User: Here is the target, an integron-associated effector binding protein domain-containing protein from the Terrabacteria group: MEKTLFTCELVTKEWKVVGMHITAPFPAGFPDAALQIHHEFWAKRNTIKHAVNRNVLLSPFICNEIVATYFACLEVDNLTSVPEGMMGFSIPATRYAQVSCTNKTIEKGYDVLLNWMHQNGYRQKVFKAFQVEVYDIQETAEEESVKLLIPILEGEG

And here is the starting design, a 69-residue minibinder: MSELRREIRREMRRELDEAVEKRVERYGEDAEEVYRRRRDLVAEHIAAVYANLPGIDSVDDAIEILDEE

Co-folded model of the target and the binder:
Amino acid sequence: MEKTLFTCELVTKEWKVVGMHITAPFPAGFPDAALQIHHEFWAKRNTIKHAVNRNVLLSPFICNEIVATYFACLEVDNLTSVPEGMMGFSIPATRYAQVSCTNKTIEKGYDVLLNWMHQNGYRQKVFKAFQVEVYDIQETAEEESVKLLIPILEGEG
Amino acid sequence: MSELRREIRREMRRELDEAVEKRVERYGEDAEEVYRRRRDLVAEHIAAVYANLPGIDSVDDAIEILDEE
């Protein structure tokens, strides 16, 4: 049980990831596309050799008004071994506004995060910047802990 | 990379064609204008996604993928 649900903060993150992706109409094709790629990837994740934590699912994504590309990945410590059918890449060091929630409260999490960003003057970096969802998937937990990360523009305050 | 290009084309070209057909049928809009507008948005998206990934270097590359037969 998370004591820090709906707590917003600024973080800087950099990742190397290996995973799979799906591209689908947005918003109409979601959440179905995300659930599909999560399910498919989770079954194959043990083929990834340099995983930092196999219980943490990283889902970077980019969307616009009609389409989204959504990934399911593990963080890796290097990109030297990428399984067939997967893609390895780096997400550069980026400043994010982050909120903690659960897999059942993602919509509320985004509402809280966006309001917090507005109230504090943090503007979303939209162009060529991944949003990231981080799922902590523990076999013994009934709900997954989730962090939602929205990249923000530099120079705010 | 050719497998990624084919997957993108298959999924998105079908959606583009379907959207064009529906708008022409329901609203009488010009088929080529609807296609071009939606294609350009999808191409910009593909280019943005793959700017951080190997394989697709420009919006023109993405347009070529969407327009291939």
């Amino acid at each position: 049980m998370e004591k820090t649900l709906f707590t917003c903060e600024l973080v800087t993150k950099e990742w190397k990831v290996v995973g799979m992706h799906i591209t689908a109409p947005f918003p109409a094709g979601f959440p179905d596309a995300a659930l599909q790629i999560h399910h498919e990837f989770w079954a194959k994740r043990n083929t990834i050799k340099h995983a930092v934590n196999r219980n943490v699912l990283l889902s970077p994504f980019i969307c616009n008004e009609i389409v989204a590309t959504y990934f399911a990945c593990l963080e890796v410590d290097n990109l030297t071994s990428v399984p067939e059918g997967m893609m390895g890449f780096s997400i550069p060091a980026t400043r994010y506004a982050q909120v903690s929630c659960t897999n059942k409260t993602i919509e509320k999490g985004y509402d809280v995060l966006l309001n917090w960003m507005h109230q504090n003057g943090y503007r979303q970096k939209v162009f060529k910047a991944f949003q990231v969802e981080v799922y902590d998937i523990q076999e013994t937990a009934e709900e997954e802990s989730v962090k939602l990360l929205i990249p923000i523009l530099e120079g705010e305050g | 990379m050719s497998e990624l290009r084919r997957e993108i084309r298959r999924e998105m070209r079908r959606e583009l064609d379907e959207a064009v057909e529906k708008r022409v049928e329901r609203y009488g809009e010009d088929a080529e204008e609807v296609y071009r507008r939606r294609r350009d948005l999808v191409a910009e998206h593909i280019a943005a996604v793959y700017a951080n990934l190997p394989g697709i270097d420009s919006v023109d590359d993405a347009i070529e993928i969407l327009d291939e037969e």

Where do they meet?

Advisor: On the target's strands and neighbouring loops. From the binder's second helix, His45 and Val49 lie against target Ile62 and Thr69, while Leu41 meets the target loop from Asn64 to Ile66. The first helix reaches target Thr23 and Pro25, and a binder loop lies by target Met87 and Phe89. All structures and outcomes here are computed rather than measured, with each effect coming from a comparison of predicted interfaces.

User: Tag the binder mutant alanine 48 to leucine as better, worse or a tie.

Advisor: Worse than the start, as predicted. Binder Ala48 rests against target Lys128, and with leucine there is no reliable docking arrangement. A small side chain may fit best beside this loop.

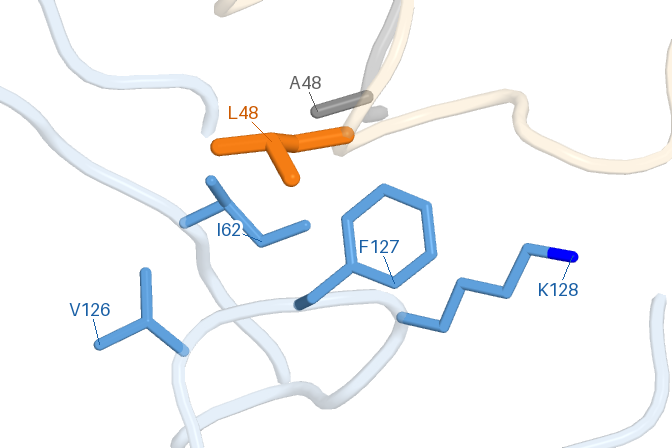
Alanine 48 to leucine near target Ile62, Phe127 and Lys128, with the old side chain gray, the new one orange and target residues blue. Dashes in these pictures mark polar contacts in a single prediction; the text follows the consensus of the predictions, so the two can differ.

User: I'm worried glutamate 11 to tyrosine with alanine 51 to leucine might wreck binding. Should I be?

Advisor: Yes, binding is predicted to worsen. Binder Glu11 grazes target Ile22 and Thr23, and binder Ala51 leans on target Lys128. The bulkier mutant cannot be placed with confidence, and either replacement could be responsible.

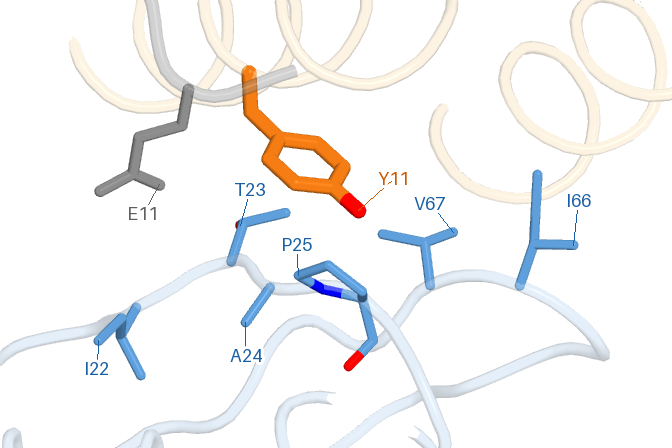
Glutamate 11 to tyrosine, with target Ile22, Thr23 and Pro25.

User: Does valine 42 to glutamate with leucine 53 to lysine undermine what the running best does well?

Advisor: Yes, it is predicted to undermine binding. Binder Val42 brushes target Ile66, while binder Leu53 sits against target Met87 and Phe89. Both replacements bring charge near nonpolar side chains, and the docking becomes uncertain, but their effects cannot be separated.

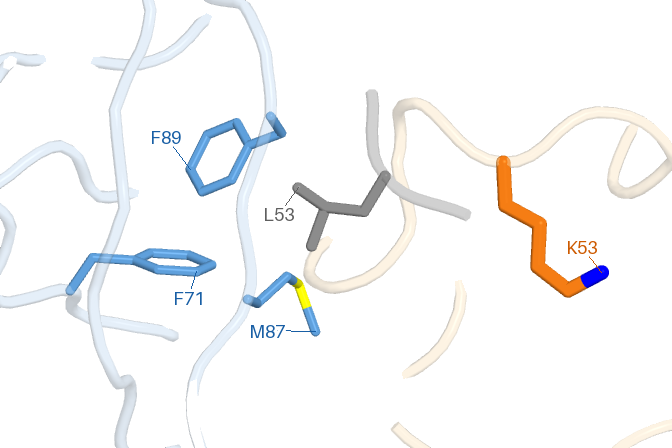
Leucine 53 to lysine, laid onto the earlier pose beside target Phe71, Met87 and Phe89.

User: Does the glutamate 7 to arginine mutant bind more tightly than the running best?

Advisor: No, predicted binding is essentially unchanged. Either side chain only skims target His21, which may be why reversing the charge matters so little here. The start remains the running best.

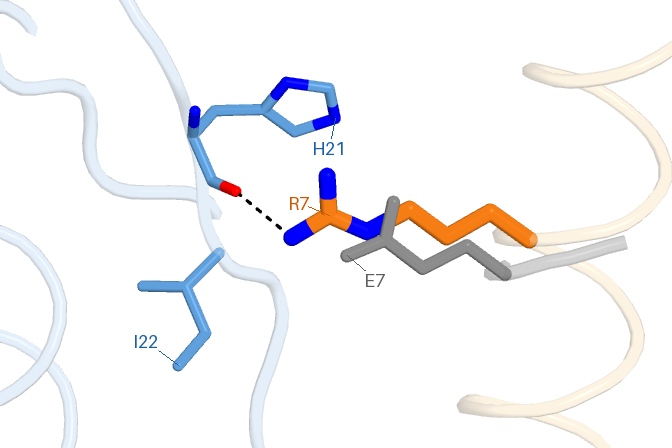
Glutamate 7 to arginine beside target His21 and Ile22.

User: Predict the consequence of leucine 41 to glutamate for target engagement.

Advisor: Much weaker engagement is expected. Binder Leu41 makes a backbone hydrogen bond to target Asn64 and nestles against target Glu65 and Ile66. The mutant has no dependable pose, plausibly because glutamate repels Glu65 and covers Ile66 poorly.

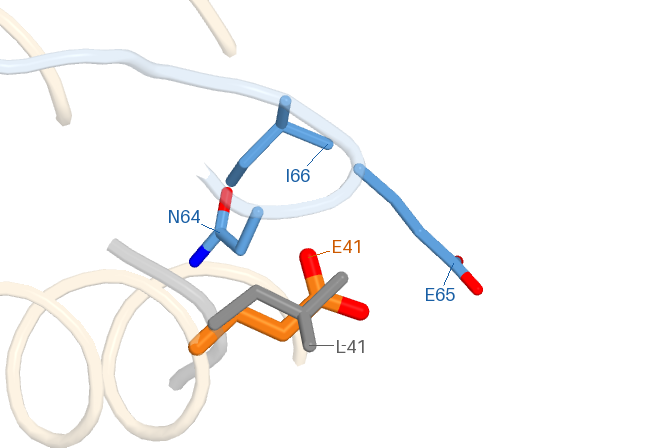
Leucine 41 to glutamate, with target Asn64, Glu65 and Ile66.

User: Tell me whether histidine 45 to leucine gains or loses affinity.

Advisor: It loses predicted affinity. Binder His45 lies against target Ile62, Val67, Ala68 and Thr69, hydrogen bonding to both the backbone and side chain of Thr69. Leucine's side chain cannot form such bonds, which may explain why no convincing complex emerges.

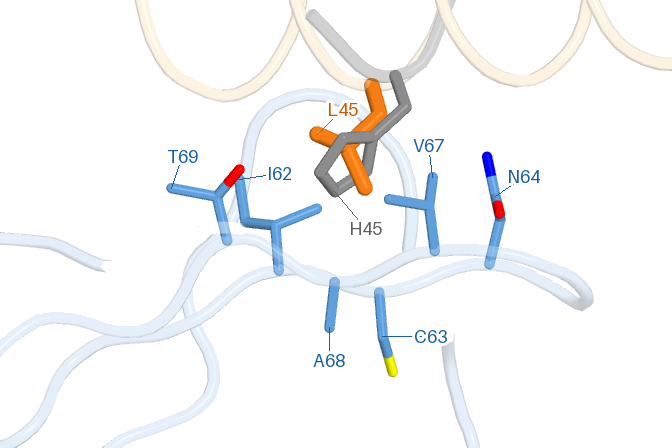
Histidine 45 to leucine among target Ile62, Val67, Ala68 and Thr69.

User: Better, worse or a tie: tyrosine 50 to serine?

Advisor: A predicted tie, so it is not kept. Binder Tyr50 hydrogen bonds to target His21, whereas serine makes no lasting contact. The binder shifts: its Met12 leaves target Thr23, and its Val49 leaves target Thr69 and Phe71. Binder Glu7 perhaps compensates, now hydrogen bonding to target His21 and the Thr23 backbone.

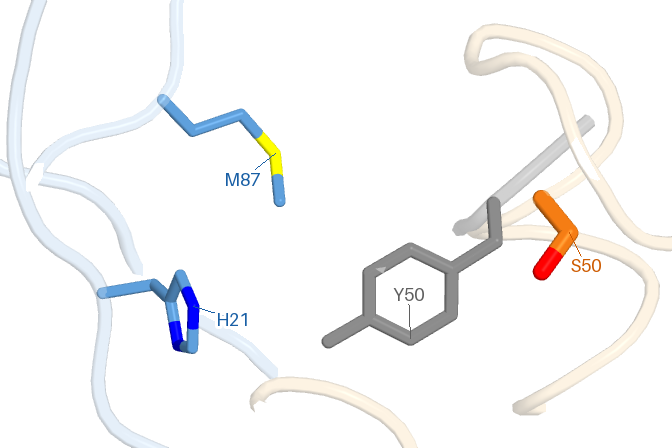
Tyrosine 50 to serine beside target His21 and Met87.

User: Should I worry that leucine 53 to glutamate might wreck binding?

Advisor: No, it is predicted to enhance binding greatly, and this becomes the running best. Binder Leu53 rests on target Met87 and Phe89, while glutamate only grazes Met87. Binder Leu4, Ala51 and Asn52 lose contacts too, but binder Arg38 gains a salt bridge to target Glu65, and binder Val42 settles against target Ile66. The benefit may therefore be indirect, through better seating on that target loop.

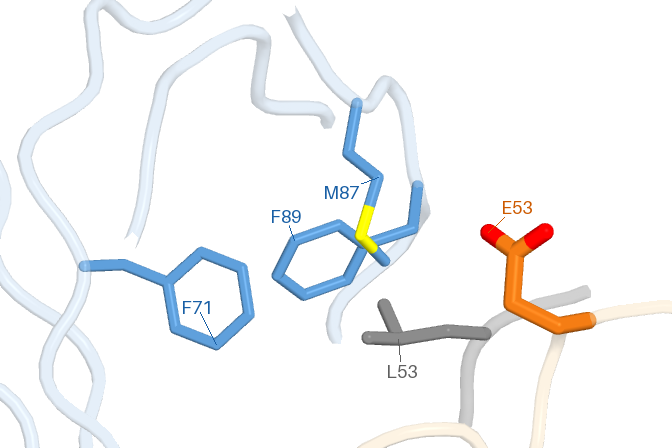
Leucine 53 to glutamate, with target Phe71, Met87 and Phe89.

User: Does leucine 41 to proline undermine the new running best?

Advisor: Yes, modelled binding is weaker. Proline keeps the backbone hydrogen bond to target Asn64 and the contact with Ile66, but no longer meets target Glu65, which also loses its salt bridge to binder Arg38. Proline's rigid ring may distort the helix here.

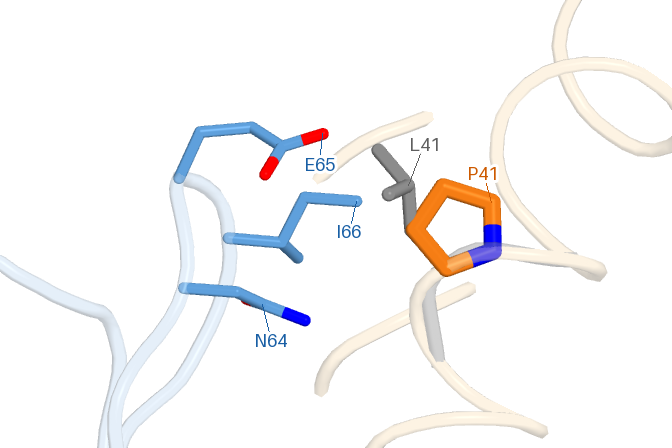
Leucine 41 to proline beside target Asn64, Glu65 and Ile66.

User: Does histidine 45 to phenylalanine with valine 49 to isoleucine give tighter binding?

Advisor: No, predicted binding is far weaker. Binder His45 hydrogen bonds to target Thr69, and binder Val49 fits against target Ile62, Thr69 and Phe71. The mutant has no trustworthy placement. A lost hydrogen bond, crowding or both could be the cause.

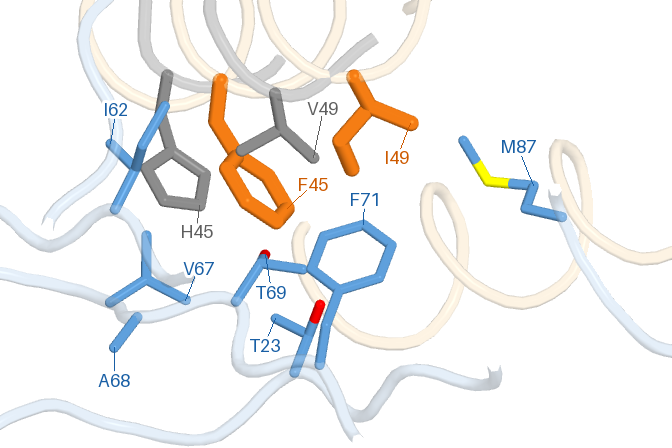
Histidine 45 to phenylalanine and valine 49 to isoleucine, laid onto the earlier pose with target Ile62, Thr69 and Phe71.

User: What would glutamate 11 to alanine do to target engagement?

Advisor: The prediction is much weaker engagement. Binder Glu11 only brushes target Thr23, and alanine has no steady partner, so the direct contacts don't explain so large a loss. Elsewhere, binder Glu15, Arg38 and Ala48 lose their respective contacts with target Val67, Glu65 and Lys128, suggesting a wider disturbance.

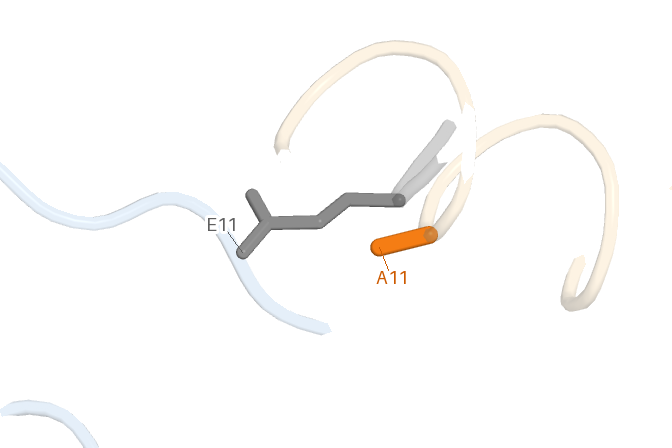
Glutamate 11 to alanine, with the old binder laid onto the new pose.

User: Does histidine 45 to tyrosine gain or lose affinity?

Advisor: It loses a great deal of predicted affinity. Histidine's fit against target Ile62, Val67, Ala68 and Thr69 gives way to an uncertain pose. Tyrosine can hydrogen bond, but it is longer, so this spot probably needs histidine's particular size and placement of polar atoms.

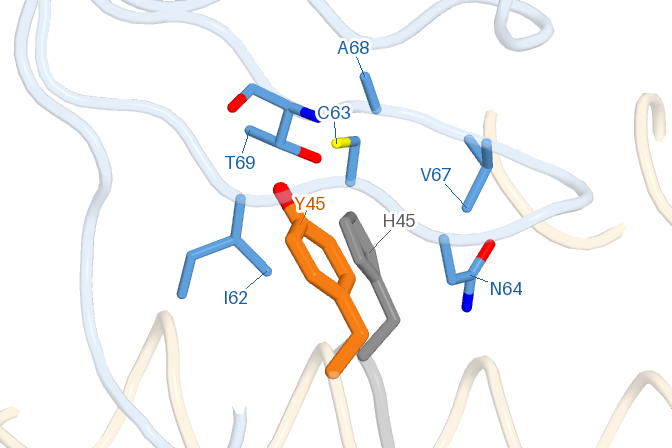
Histidine 45 to tyrosine, laid onto the earlier pose among target Ile62, Val67 and Thr69.

User: Tag glutamate 15 to phenylalanine with glutamate 53 to leucine: better, worse or tie?

Advisor: Far worse, by prediction. Binder Phe15 keeps glutamate's contacts with target Pro25 and Val67 and adds Ala24 and Ile66, while the restored binder Leu53 finds no stable partner. Binder Arg38, Val42 and Tyr50 lose their links to target Glu65, Ile66 and His21. Neither replacement can be blamed alone, but extra local contact evidently need not improve the whole interface.

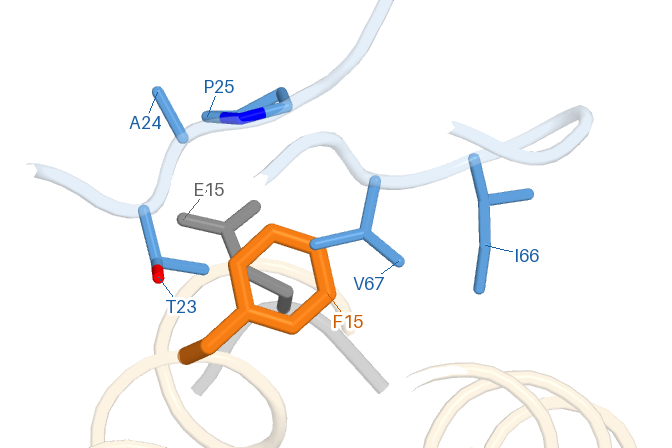
Glutamate 15 to phenylalanine, with target Ala24, Pro25, Ile66 and Val67.

User: I'm worried about alanine 48 to tyrosine. Should I be?

Advisor: Yes, binding is expected to worsen. Alanine touches target Lys128; tyrosine also reaches target Ile62, Ala129 and Phe130 and hydrogen bonds to the Lys128 backbone. However, binder Val49 loses its hold on Ile62. As with leucine here, bulk may interfere with how the helix sits.

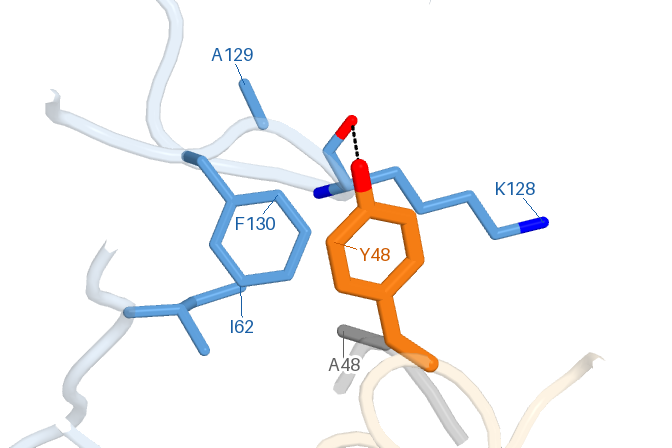
Alanine 48 to tyrosine among target Ile62, Lys128, Ala129 and Phe130.

User: Does glutamate 7 to arginine with leucine 41 to isoleucine undermine the running best?

Advisor: No, it is predicted to build on it, and both replacements are carried forward. Binder Glu7 has no steady contact, whereas Arg7 lies against target His21 and hydrogen bonds to its backbone. Binder Ile41 trades the backbone hydrogen bond to target Asn64 for packing, still meeting Glu65 and Ile66, and binder His45 gains a hydrogen bond to Asn64. Arginine alone ties on the starting design, but neither replacement is isolated in this setting, so the credit goes to the pair.

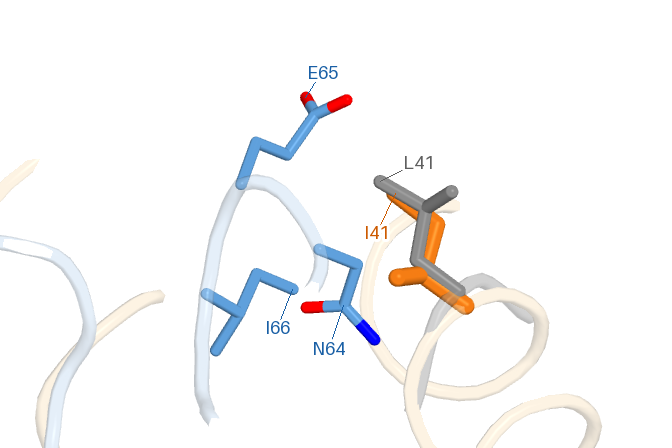
Leucine 41 to isoleucine beside target Asn64, Glu65 and Ile66.

User: Is binding tighter with arginine 7 to phenylalanine and methionine 12 to leucine?

Advisor: No, computed binding is far weaker. Binder Phe7 still touches target His21 but lacks arginine's hydrogen bond, and binder Leu12 meets target Thr23 as methionine does. Binder Asn52 and Glu53 also come away from target Phe89 and Met87. Each replacement's share of the loss is unknown.

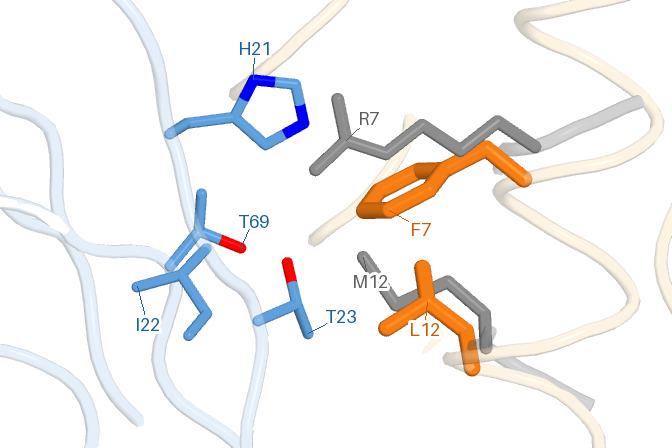
Arginine 7 to phenylalanine and methionine 12 to leucine, with target His21 and Thr23.

User: Predict how valine 49 to glutamine affects engagement.

Advisor: Expect much weaker engagement. Binder Val49 occupies a largely nonpolar patch formed by target Ile62, Thr69 and Phe71, and the mutant cannot be docked reliably. Burying a longer, polar side chain there is probably costly.

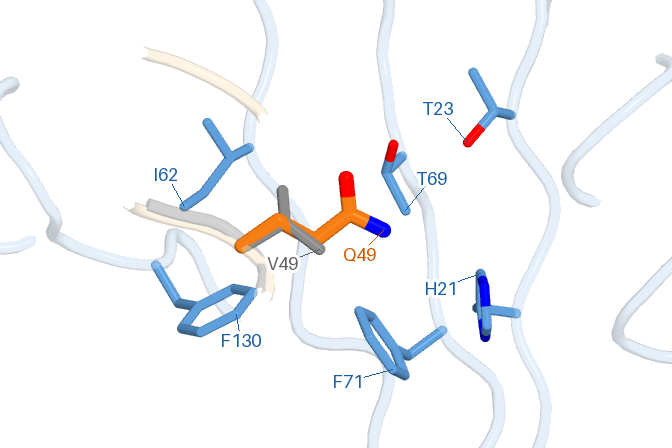
Valine 49 to glutamine, laid onto the earlier pose near target Ile62, Thr69 and Phe71.

User: Tell me whether arginine 38 to phenylalanine gains or loses affinity.

Advisor: It gains predicted affinity and becomes the running best. Binder Arg38 forms a salt bridge with target Glu65 and leans on target Ile66, while phenylalanine keeps only the Ile66 contact. An aromatic ring may cover that nonpolar side chain well enough to outweigh the lost charge pair.

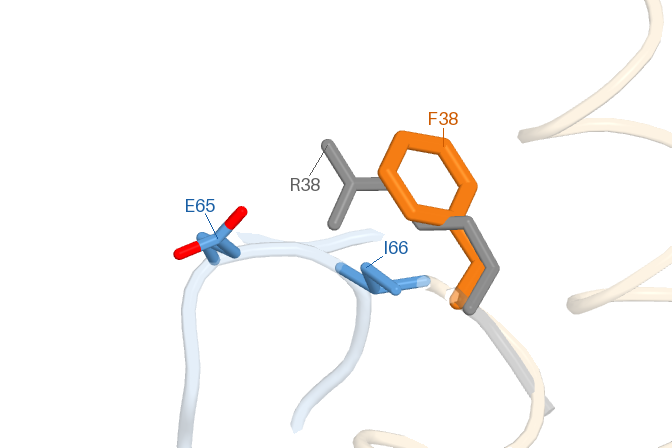
Arginine 38 to phenylalanine beside target Glu65 and Ile66.

User: Is glutamate 15 to aspartate better, worse or a tie?

Advisor: Far worse in the prediction. Binder Glu15 lies against target Pro25 and Val67, and with aspartate the binder's placement is unresolved. The charge is the same, so the shorter side chain may lack reach, or may support the helix less well.

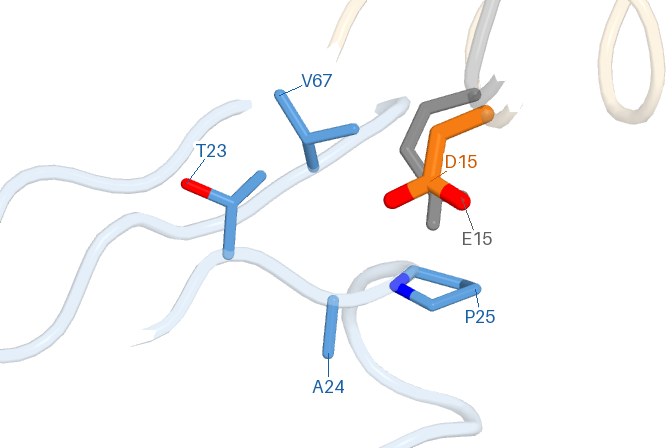
Glutamate 15 to aspartate, laid onto the earlier pose near target Pro25 and Val67.

User: Which design is best overall?

Advisor: The one combining glutamate 7 to arginine, arginine 38 to phenylalanine, leucine 41 to isoleucine and leucine 53 to glutamate. It is predicted to bind far better than the start, with a confidently modelled interface: MSELRRRIRREMRRELDEAVEKRVERYGEDAEEVYRRFRDIVAEHIAAVYANEPGIDSVDDAIEILDEE

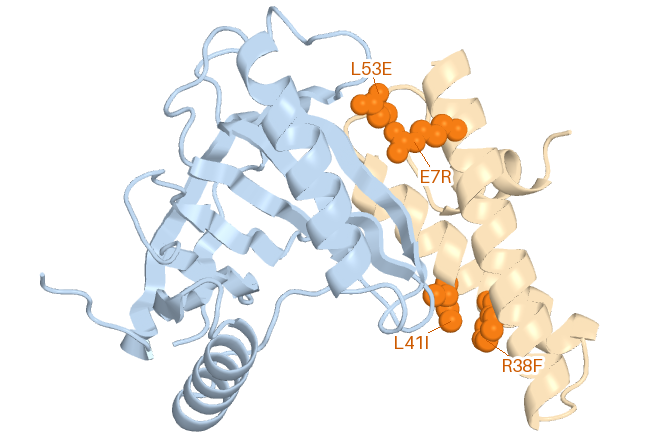
The whole final complex, with the target pale blue, the binder pale orange and side chains that differ from the start as orange spheres.

User: What does this target want from a binder?

Advisor: The predictions favor a closely fitted second helix: His45 hydrogen bonding to target Asn64 and Thr69, compact nonpolar Val49 against target Ile62 and Phe71, and small Ala48 beside target Lys128. Around target Ile66, they favor hydrophobic cover from binder Phe38, Ile41 and Val42.

At the edges, they favor glutamate at binder positions 11, 15 and 53. Binder Arg7 against target His21 and binder Met12 against target Thr23 look worth keeping, though the support comes from paired replacements. Binder position 50 appears to tolerate serine, at least in the starting design.

In the binder, the predictions argue against glutamate or proline at 41, leucine or larger rings at 45, bulk at 48, glutamine at 49, and shorter side chains at 11 or 15.